A leucine near the N terminus of the target, a lipoyl-binding domain-containing protein from the Terrabacteria group, offers a hydrophobic foothold at a site otherwise rich in charged residues and prolines. The binder is an antibody Fv. All structures and binding changes described here are computational predictions, not experimental observations.

Target sequence: MLYEVTMPKLGMTMEEGEIVEWHVQEGDYVREGDLVLTILTEKATVEIESPMSGRVVEIRVEAGEVVPIGEVVAVVDLDAPPPE

Starting Fv: VH: DVQLQESGPSLVKPSQTLSLTCSVTGDPKSGVFWSWIRKFPGNRLEYMGYVSYSESTRYNPSLKSRISITRDTSKNQYYLDLNSVTTEDTATYYCANSSFDYWGQGTLVTVSA VL: DIVLTQSPATLSVTPGNSVSLSCRASQSVSDNLHWYQQKSHESPRLLIKYTTYRMSGIPSRFSGSGSGTDFTLSINSVETEDFGMYFCQQYGLRLSTFGGGTKLEIK

Modelled complex:
Amino acid sequence: MLYEVTMPKLGMTMEEGEIVEWHVQEGDYVREGDLVLTILTEKATVEIESPMSGRVVEIRVEAGEVVPIGEVVAVVDLDAPPPE
Amino acid sequence: DVQLQESGPSLVKPSQTLSLTCSVTGDPKSGVFWSWIRKFPGNRLEYMGYVSYSESTRYNPSLKSRISITRDTSKNQYYLDLNSVTTEDTATYYCANSSFDYWGQGTLVTVSA
Amino acid sequence: DIVLTQSPATLSVTPGNSVSLSCRASQSVSDNLHWYQQKSHESPRLLIKYTTYRMSGIPSRFSGSGSGTDFTLSINSVETEDFGMYFCQQYGLRLSTFGGGTKLEIK
């Protein structure tokens, strides 16, 4: 099962966000609660944690880019086994 | 369980559009992407691209200007369109799910004048 | 693109003997390497995902090893049903690519 990570809507007026930093790279295994990315909204810098465990198989947007809410920024394979 | 079946023409003329359908039966789990893969004469496999459950797409750069992968609103059919074909597009075409544990049986498409 | 080079192109074996199939990547793919079997007139069948994880229903005589750029599919005590093509695939770093395949045939 692949899960699409999207730019979240964190406020009623938010239309977009900037990717400030990725804390993971393609191929990394993340666990629930791991820090994945930091975004900048018009009001704040926000740290985004992974809601579930899986392997990051795609990062589609680079740090420094501004994307609309709902845009797919990464893909995680939830069925990937943890690395040994 | 889940079954995939490719359908479409077996012969297409150069410069035309190759159009194939992947029909899915059974109960596909949510979070599935649908991929197209082709196998050339000589056993070379090429990943062509996918369409996601949110209709996001990613295409092989070598095909990017010619390829379109779309889906039916019912979520039971997925389509490949490949424009401006040449004889080098002759291959067996497969659809598969995102974990690649379900594949269609494949359909041979020959591009010939 | 990440190029996967499989060797040998053809491997002849007497049933009961063991074999190893090689897949080498042009750059590191970590453990994001998967193995398929394809018999004549059939679709590819996923054997092993993420280098070592055997799929449900795949016999235990199949195993995978390696990391980075050098990967091996091992078949312990080959059976007559094992003859066919074997492909490696990378997925999870760039758009997926496949190796050129190894034909496993009866000696």

Numbering is sequential along each chain. The prefixes H: and L: mark the binder's heavy and light chains, and unprefixed residues, such as that leucine, L2, belong to the target. Each design is compared with the parent sequence, the best one up to that point.

## Design 1

The mutations are Y to L at position H:50, Y to V at H:53 and S to I at H:54. H:Y50 packs against and hydrogen-bonds to E58, H:Y53 does likewise with E4 through that residue's backbone, and H:S54 also hydrogen-bonds to E4.

The modelled interaction gets much weaker, and no reliable pose emerges. Aliphatic side chains probably leave the glutamates short of polar partners.

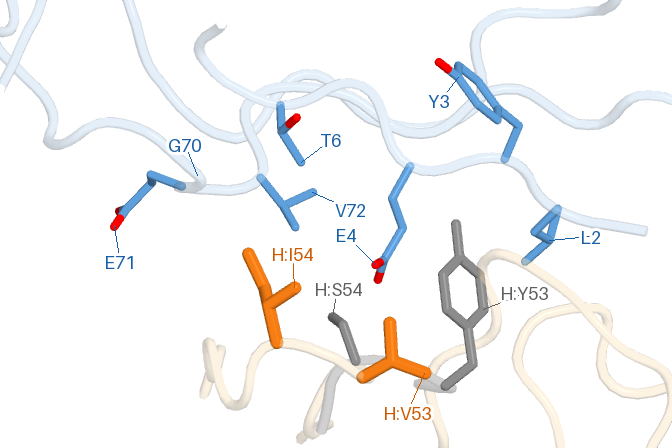
S to I at H:54 and Y to V at H:53 are shown near E4 and V72, with old side chains gray, new ones orange and target residues blue. Each close-up shows one of several predicted models, with close polar atoms joined by dashes; the discussion ignores those that don't recur across predictions.

## Design 2

This design has Y to R at position H:50, S to G at H:56 and Y to F at L:50. The original side chains hydrogen-bond to E58, R60 and D77, respectively, and L:Y50 also lies against R55, A80 and P81.

The modelled interaction weakens sharply, leaving the binding mode uncertain. Each mutation removes a bonding hydroxyl, but their effects cannot be separated.

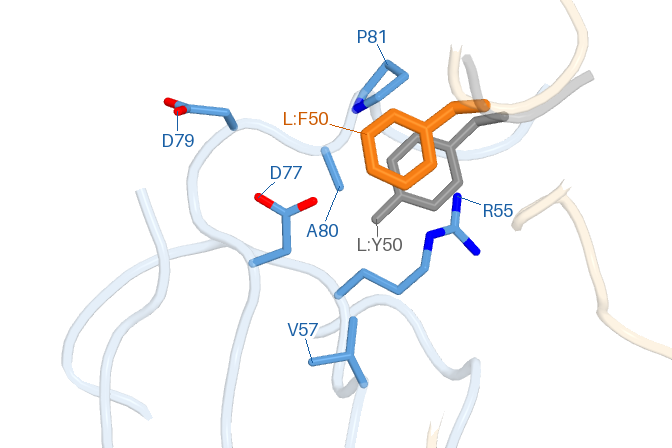
Y to F at L:50 is overlaid on the parent pose, near R55, D77 and P81.

## Design 3

G to N at position H:31 accompanies Y to S at H:53 and S to G at H:98. H:G31 shares a backbone hydrogen bond with L2, H:Y53 engages E4, and H:S98 rests against L2.

The result is a far weaker modelled interaction, with no dependable placement. Disturbing several contacts with the N-terminal strand at once may be responsible.

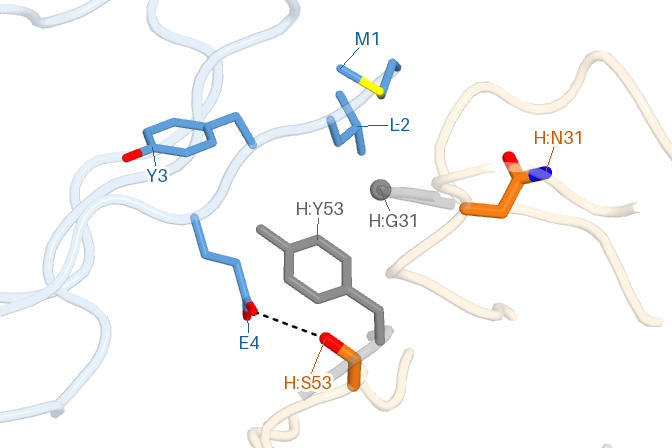
Y to S at H:53 and G to N at H:31 are shown beside M1 through E4.

## Design 4

Here the mutations are S to N at position H:54, S to L at H:56 and Y to T at L:53. The serines hydrogen-bond to E4 and R60, respectively, while L:Y53 covers P81 and bonds to the P82 backbone.

Modelled binding is much weaker, and the pose is unresolved. Asparagine may fit poorly beside E4, or threonine may be too short to cover the proline.

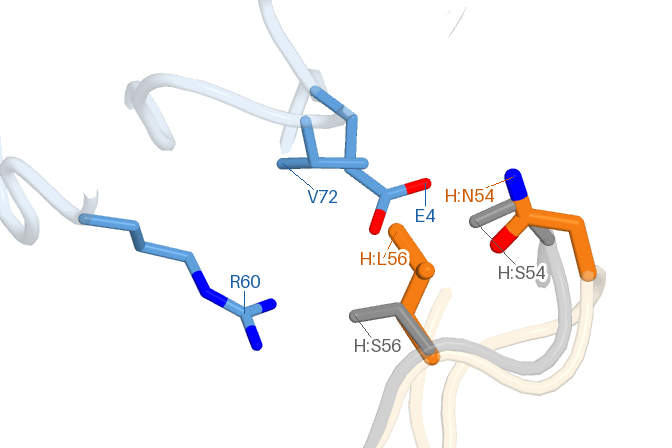
S to L at H:56 and S to N at H:54 are overlaid on the parent pose, near E4, R60 and V72.

## Design 5

S to R at position H:30 joins Y to W at L:53 and Y to E at L:91. H:S30 grazes M1, L:Y53 contacts P81 and P82, and L:Y91 only brushes L2 and E58.

The modelled interaction gets weaker. L:W53 keeps the P81 packing but loses the P82 hydrogen bond, while H:R30 and L:E91 hardly reach the target. Although L:Y50 gains V57 and L:L93 gains I59, an added carboxylate near this acidic surface may be costly.

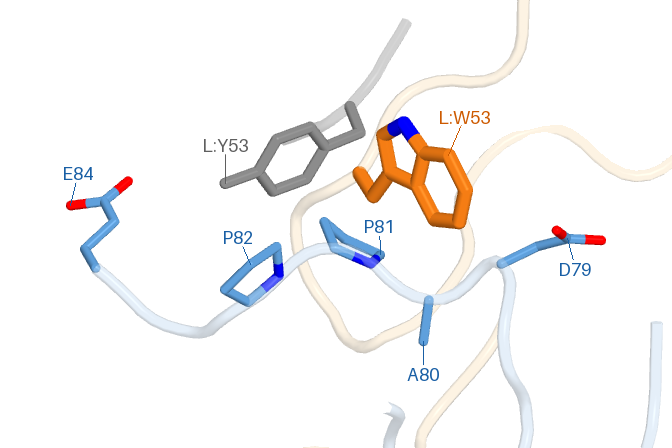
Y to W at L:53 is shown beside P81 and P82.

## Design 6

The mutations are V to D at position H:32, S to T at H:99 and M to E at L:55. None of the original residues contacts the target consistently.

The modelled interaction becomes much stronger, and this design becomes the parent sequence. H:T99 and L:L93 now pack on L2, and H:Y50 hydrogen-bonds to R60. H:G31 and H:S98 release L2, and H:R58 stops packing on E58 and approaches the like-charged R60. Threonine's extra methyl plausibly suits L2, but H:D32 and L:E55 could contribute indirectly despite lacking steady contacts.

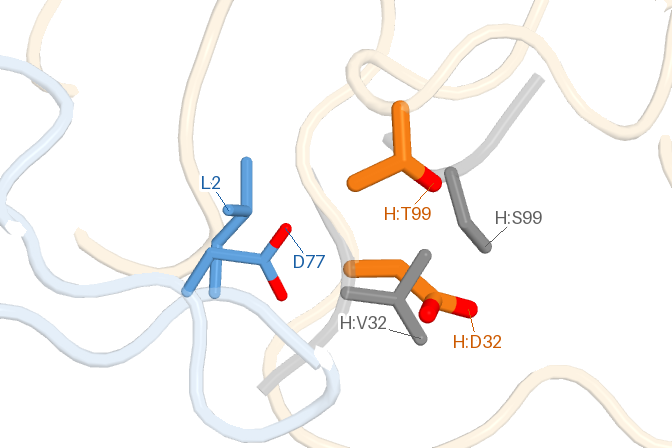
S to T at H:99 and V to D at H:32 are shown with L2 and D77.

## Design 7

This design carries Y to L at positions L:53 and L:91, and L to F at L:93. L:Y53 contacts P81 and P82, and L:Y91 rests on V57. L:L93 nestles among L2, V57, E58 and V75, with a backbone hydrogen bond to V57.

A large weakening of the modelled interaction follows. L:L53 retains only P81, L:L91 disengages, and L:F93 lies against E26 and G27 instead, while H:T99 loses L2. Phenylalanine may be too bulky for the hydrophobic patch that leucine occupies.

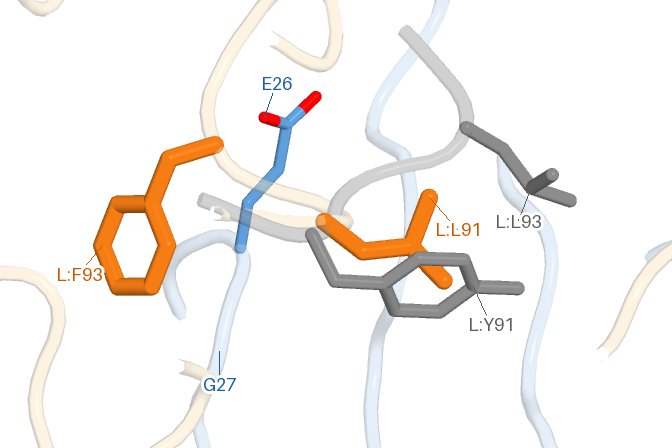
L to F at L:93 and Y to L at L:91 are shown near E26 and G27, with the parent overlaid on the new pose.

## Design 8

Y to A at position H:53 is combined with S to L at H:56 and N to F at L:32. H:Y53 engages E4, H:S56 hydrogen-bonds to R60, and L:N32 skims G27 and R55.

The modelled interaction gets stronger, and all three mutations carry forward. L:F32 spreads over G27, R55 and V57, H:L56 meets V72, and H:A53 just reaches E4. H:D32 now contacts M1 and the L2 backbone, and H:S54 adds a backbone hydrogen bond to E4. H:Y50 releases E58, and L:L93 loses its bond to V57. The added nonpolar packing likely outweighs these losses, and H:L56, also present in design 4, is evidently tolerated here.

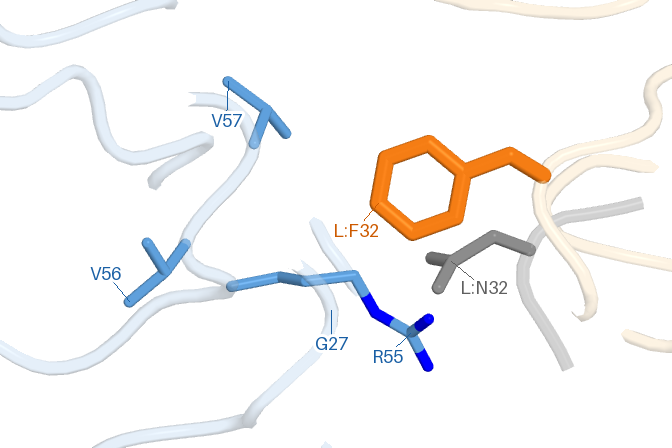
N to F at L:32 is shown against G27, R55 and V57.

## Design 9

The mutations are D to L at position H:32, F to L at H:33 and A to Y at H:53. H:D32 touches M1 and hydrogen-bonds to the L2 backbone, H:F33 packs against L2, E4 and V75, and H:A53 grazes E4.

The modelled interaction is far weaker and lacks a trustworthy pose. Leucine can supply neither aspartate's side-chain hydrogen bond nor phenylalanine's broad face, and either loss could matter.

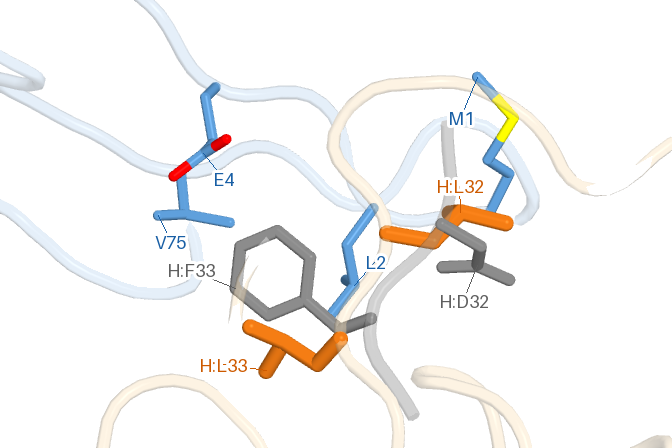
F to L at H:33 and D to L at H:32 are overlaid on the parent pose, near M1, L2, E4 and V75.

## Design 10

G to D at position H:31 is paired with R to Y at L:94. H:G31 lightly touches M1 and L2, whereas L:R94 forms salt bridges with E26 and E58 and hydrogen-bonds to the I59 backbone.

The modelled interaction weakens greatly, and no clear pose is found. Removing a cation from between glutamates while adding an acid elsewhere probably worsens charge complementarity.

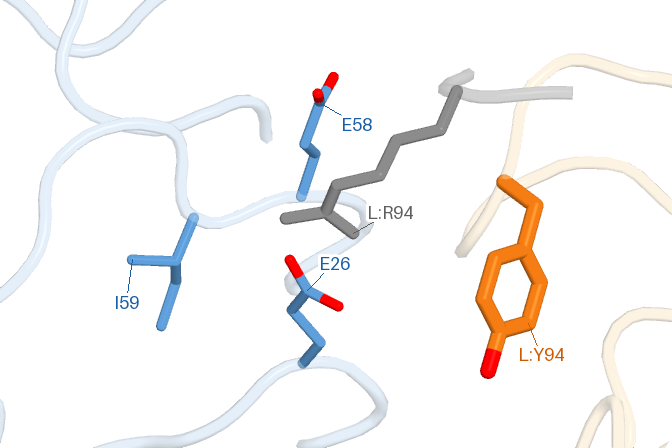
R to Y at L:94 is shown with E26, E58 and I59.

## Design 11

This design introduces S to G at position L:30 and G to S at L:92, where neither original residue has a persistent target contact.

The modelled interaction strengthens, making this the new parent sequence. The replacements make no steady contact either, so the interface offers no direct explanation. A change in loop conformation is one possibility.

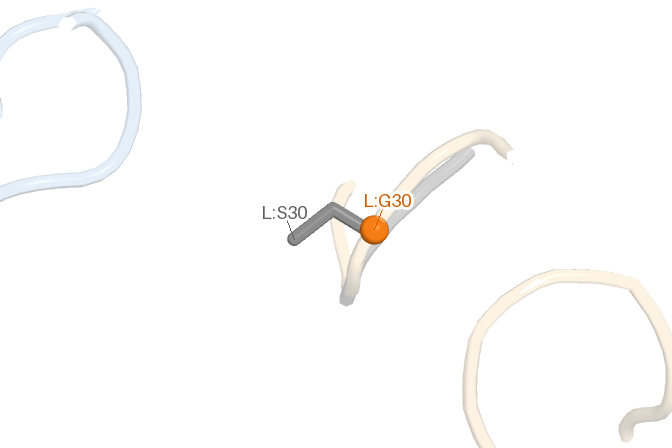
S to G at L:30 is shown, with no target residue near enough to draw.

## Design 12

The mutations are F to K at position H:33, T to L at H:99 and F to E at L:32. H:F33 and H:T99 both pack on L2, the former also on E4 and V75, and L:F32 covers G27, R55 and V57.

Modelled binding becomes much weaker, without a credible pose. The new charges could in principle pair with E4 and R55, but probably cannot replace the packing of the rings.

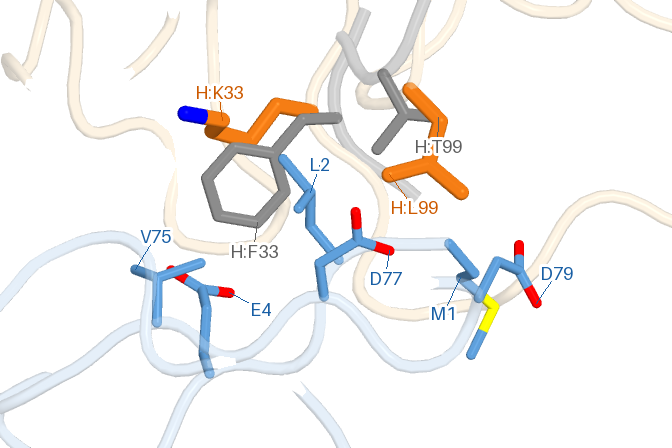
F to K at H:33 and T to L at H:99 are overlaid on the parent pose, near L2, E4 and V75.

## Design 13

S to Y at position H:54 comes with Y to S at L:53. H:S54 hydrogen-bonds to E4 through both backbone and side chain, and L:Y53 lies on P81.

The modelled interaction again gets much weaker, and the placement is uncertain. Tyrosine may crowd E4, while serine offers the proline little surface.

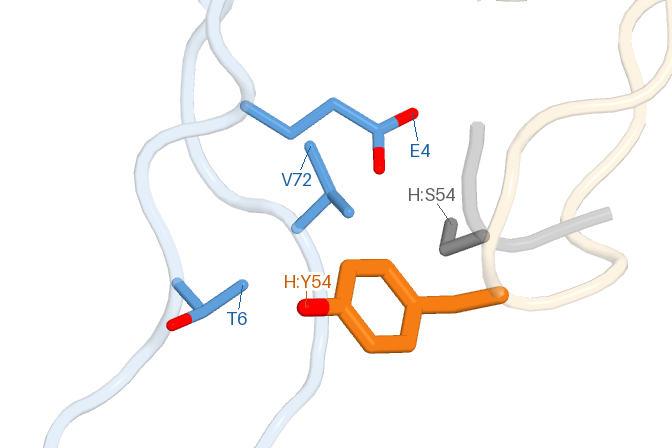
S to Y at H:54 is shown near E4, T6 and V72.

## Design 14

Here A to N at position H:53 accompanies Y to W at L:50. H:A53 grazes E4, while L:Y50 packs on R55 and A80 and hydrogen-bonds to D77.

This pair gives a far weaker modelled interaction. L:W50 extends to V57 and P81 but loses D77, and H:N53 makes no steady contact. H:Y50 and H:L56 gain contacts around E58 and R60, yet H:D32 releases M1 and L2, and H:S54 loses its backbone bond to E4. The lost hydrogen bonds seem to matter more than the extra packing.

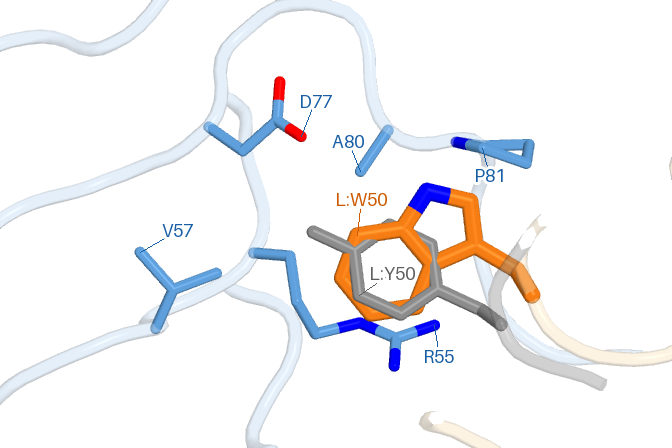
Y to W at L:50 is shown with R55, V57, D77, A80 and P81.

## Design 15

The mutations are A to V at position H:53, S to A at H:54 and R to S at L:94. H:A53 sits at the edge of E4, H:S54 hydrogen-bonds to it, and L:R94 bridges E26 and E58.

The modelled interaction is greatly weakened, with no settled pose. The likely cause is that glutamates at separate parts of the site lose their side-chain partners together.

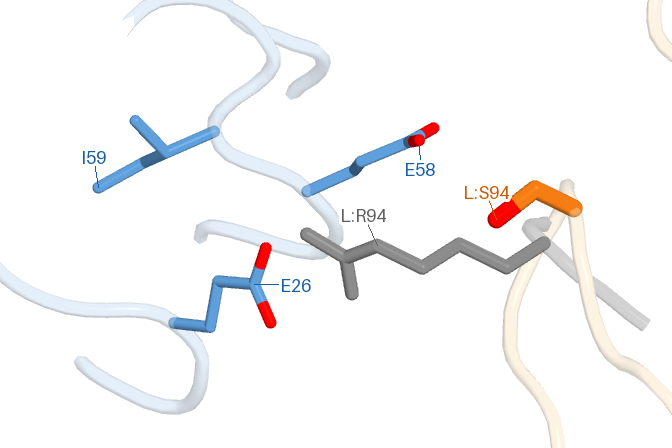
R to S at L:94 is shown with E26, E58 and I59.

## Design 16

A to S at position H:53 joins R to Y at H:58 and F to N at L:32. H:A53 brushes E4, H:R58 forms a salt bridge with E58 close to R60, and L:F32 covers G27, R55 and V57.

The modelled interaction gets far weaker. None of the replacements holds a contact, and the bonds from H:D32 to L2 and from the H:S54 backbone to E4 disappear. H:Y50 gains R60 and L:Y50 gains P81, which apparently cannot offset the missing ring and salt bridge.

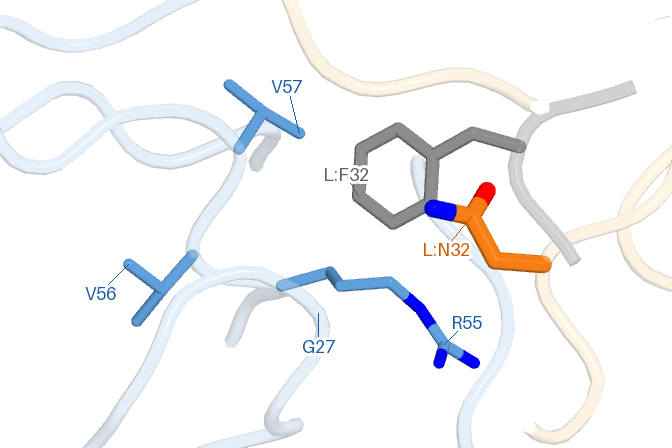
F to N at L:32 is shown near G27, R55 and V57.

## Design 17

This design has F to W at position H:33, F to Y at L:32 and Y to R at L:50. H:F33 packs on L2, E4 and V75, and L:F32 on G27, R55 and V57. L:Y50 contacts R55, A80 and D77.

The modelled interaction weakens severely, and the pose is indeterminate. The larger aromatics may not fit, and arginine could be repelled by R55.

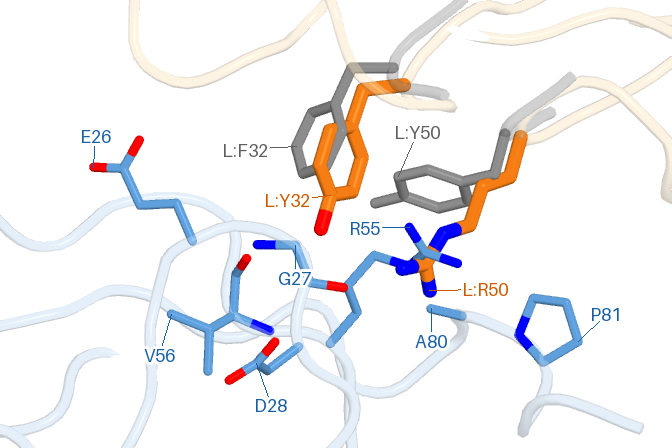
F to Y at L:32 and Y to R at L:50 are overlaid on the parent pose, near G27, R55 and A80.

## Final design and site preferences

Design 11 is the best overall, combining the mutations of designs 6, 8 and 11. Its modelled interaction is much stronger than that of the starting Fv, and its interface is predicted with confidence.

Final Fv: VH: DVQLQESGPSLVKPSQTLSLTCSVTGDPKSGDFWSWIRKFPGNRLEYMGYVSASELTRYNPSLKSRISITRDTSKNQYYLDLNSVTTEDTATYYCANSTFDYWGQGTLVTVSA VL: DIVLTQSPATLSVTPGNSVSLSCRASQSVGDFLHWYQQKSHESPRLLIKYTTYRESGIPSRFSGSGSGTDFTLSINSVETEDFGMYFCQQYSLRLSTFGGGTKLEIK

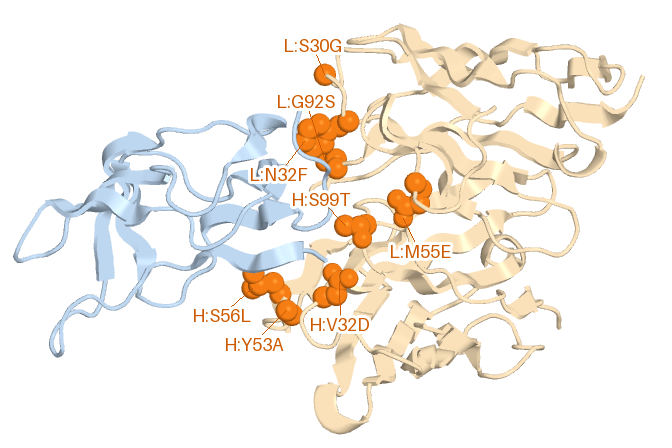
The final complex is shown with the target pale blue, the binder pale orange and side chains that differ from the start as orange spheres.

Because every design changes several residues, individual preferences remain inferences. The predictions favor close nonpolar packing on L2, V57 and V75, supplied by phenylalanines at H:33 and L:32, leucine at L:93, tyrosine at L:91 and threonine at H:99. At the edges, H:L56 covers V72 and L:Y53 covers P81, while a small alanine suits H:53.

They also favor matched polar partners around this core: serines at H:52 and H:54 for E4, arginines at H:58 and L:94 for E58 and E26, aspartates at L:31 for R55 and H:32 for the L2 backbone, and tyrosine at L:50 for D77. They argue against charged or bulkier replacements in the hydrophobic core, and against removing the hydroxyls and arginines that meet the target's acidic side chains.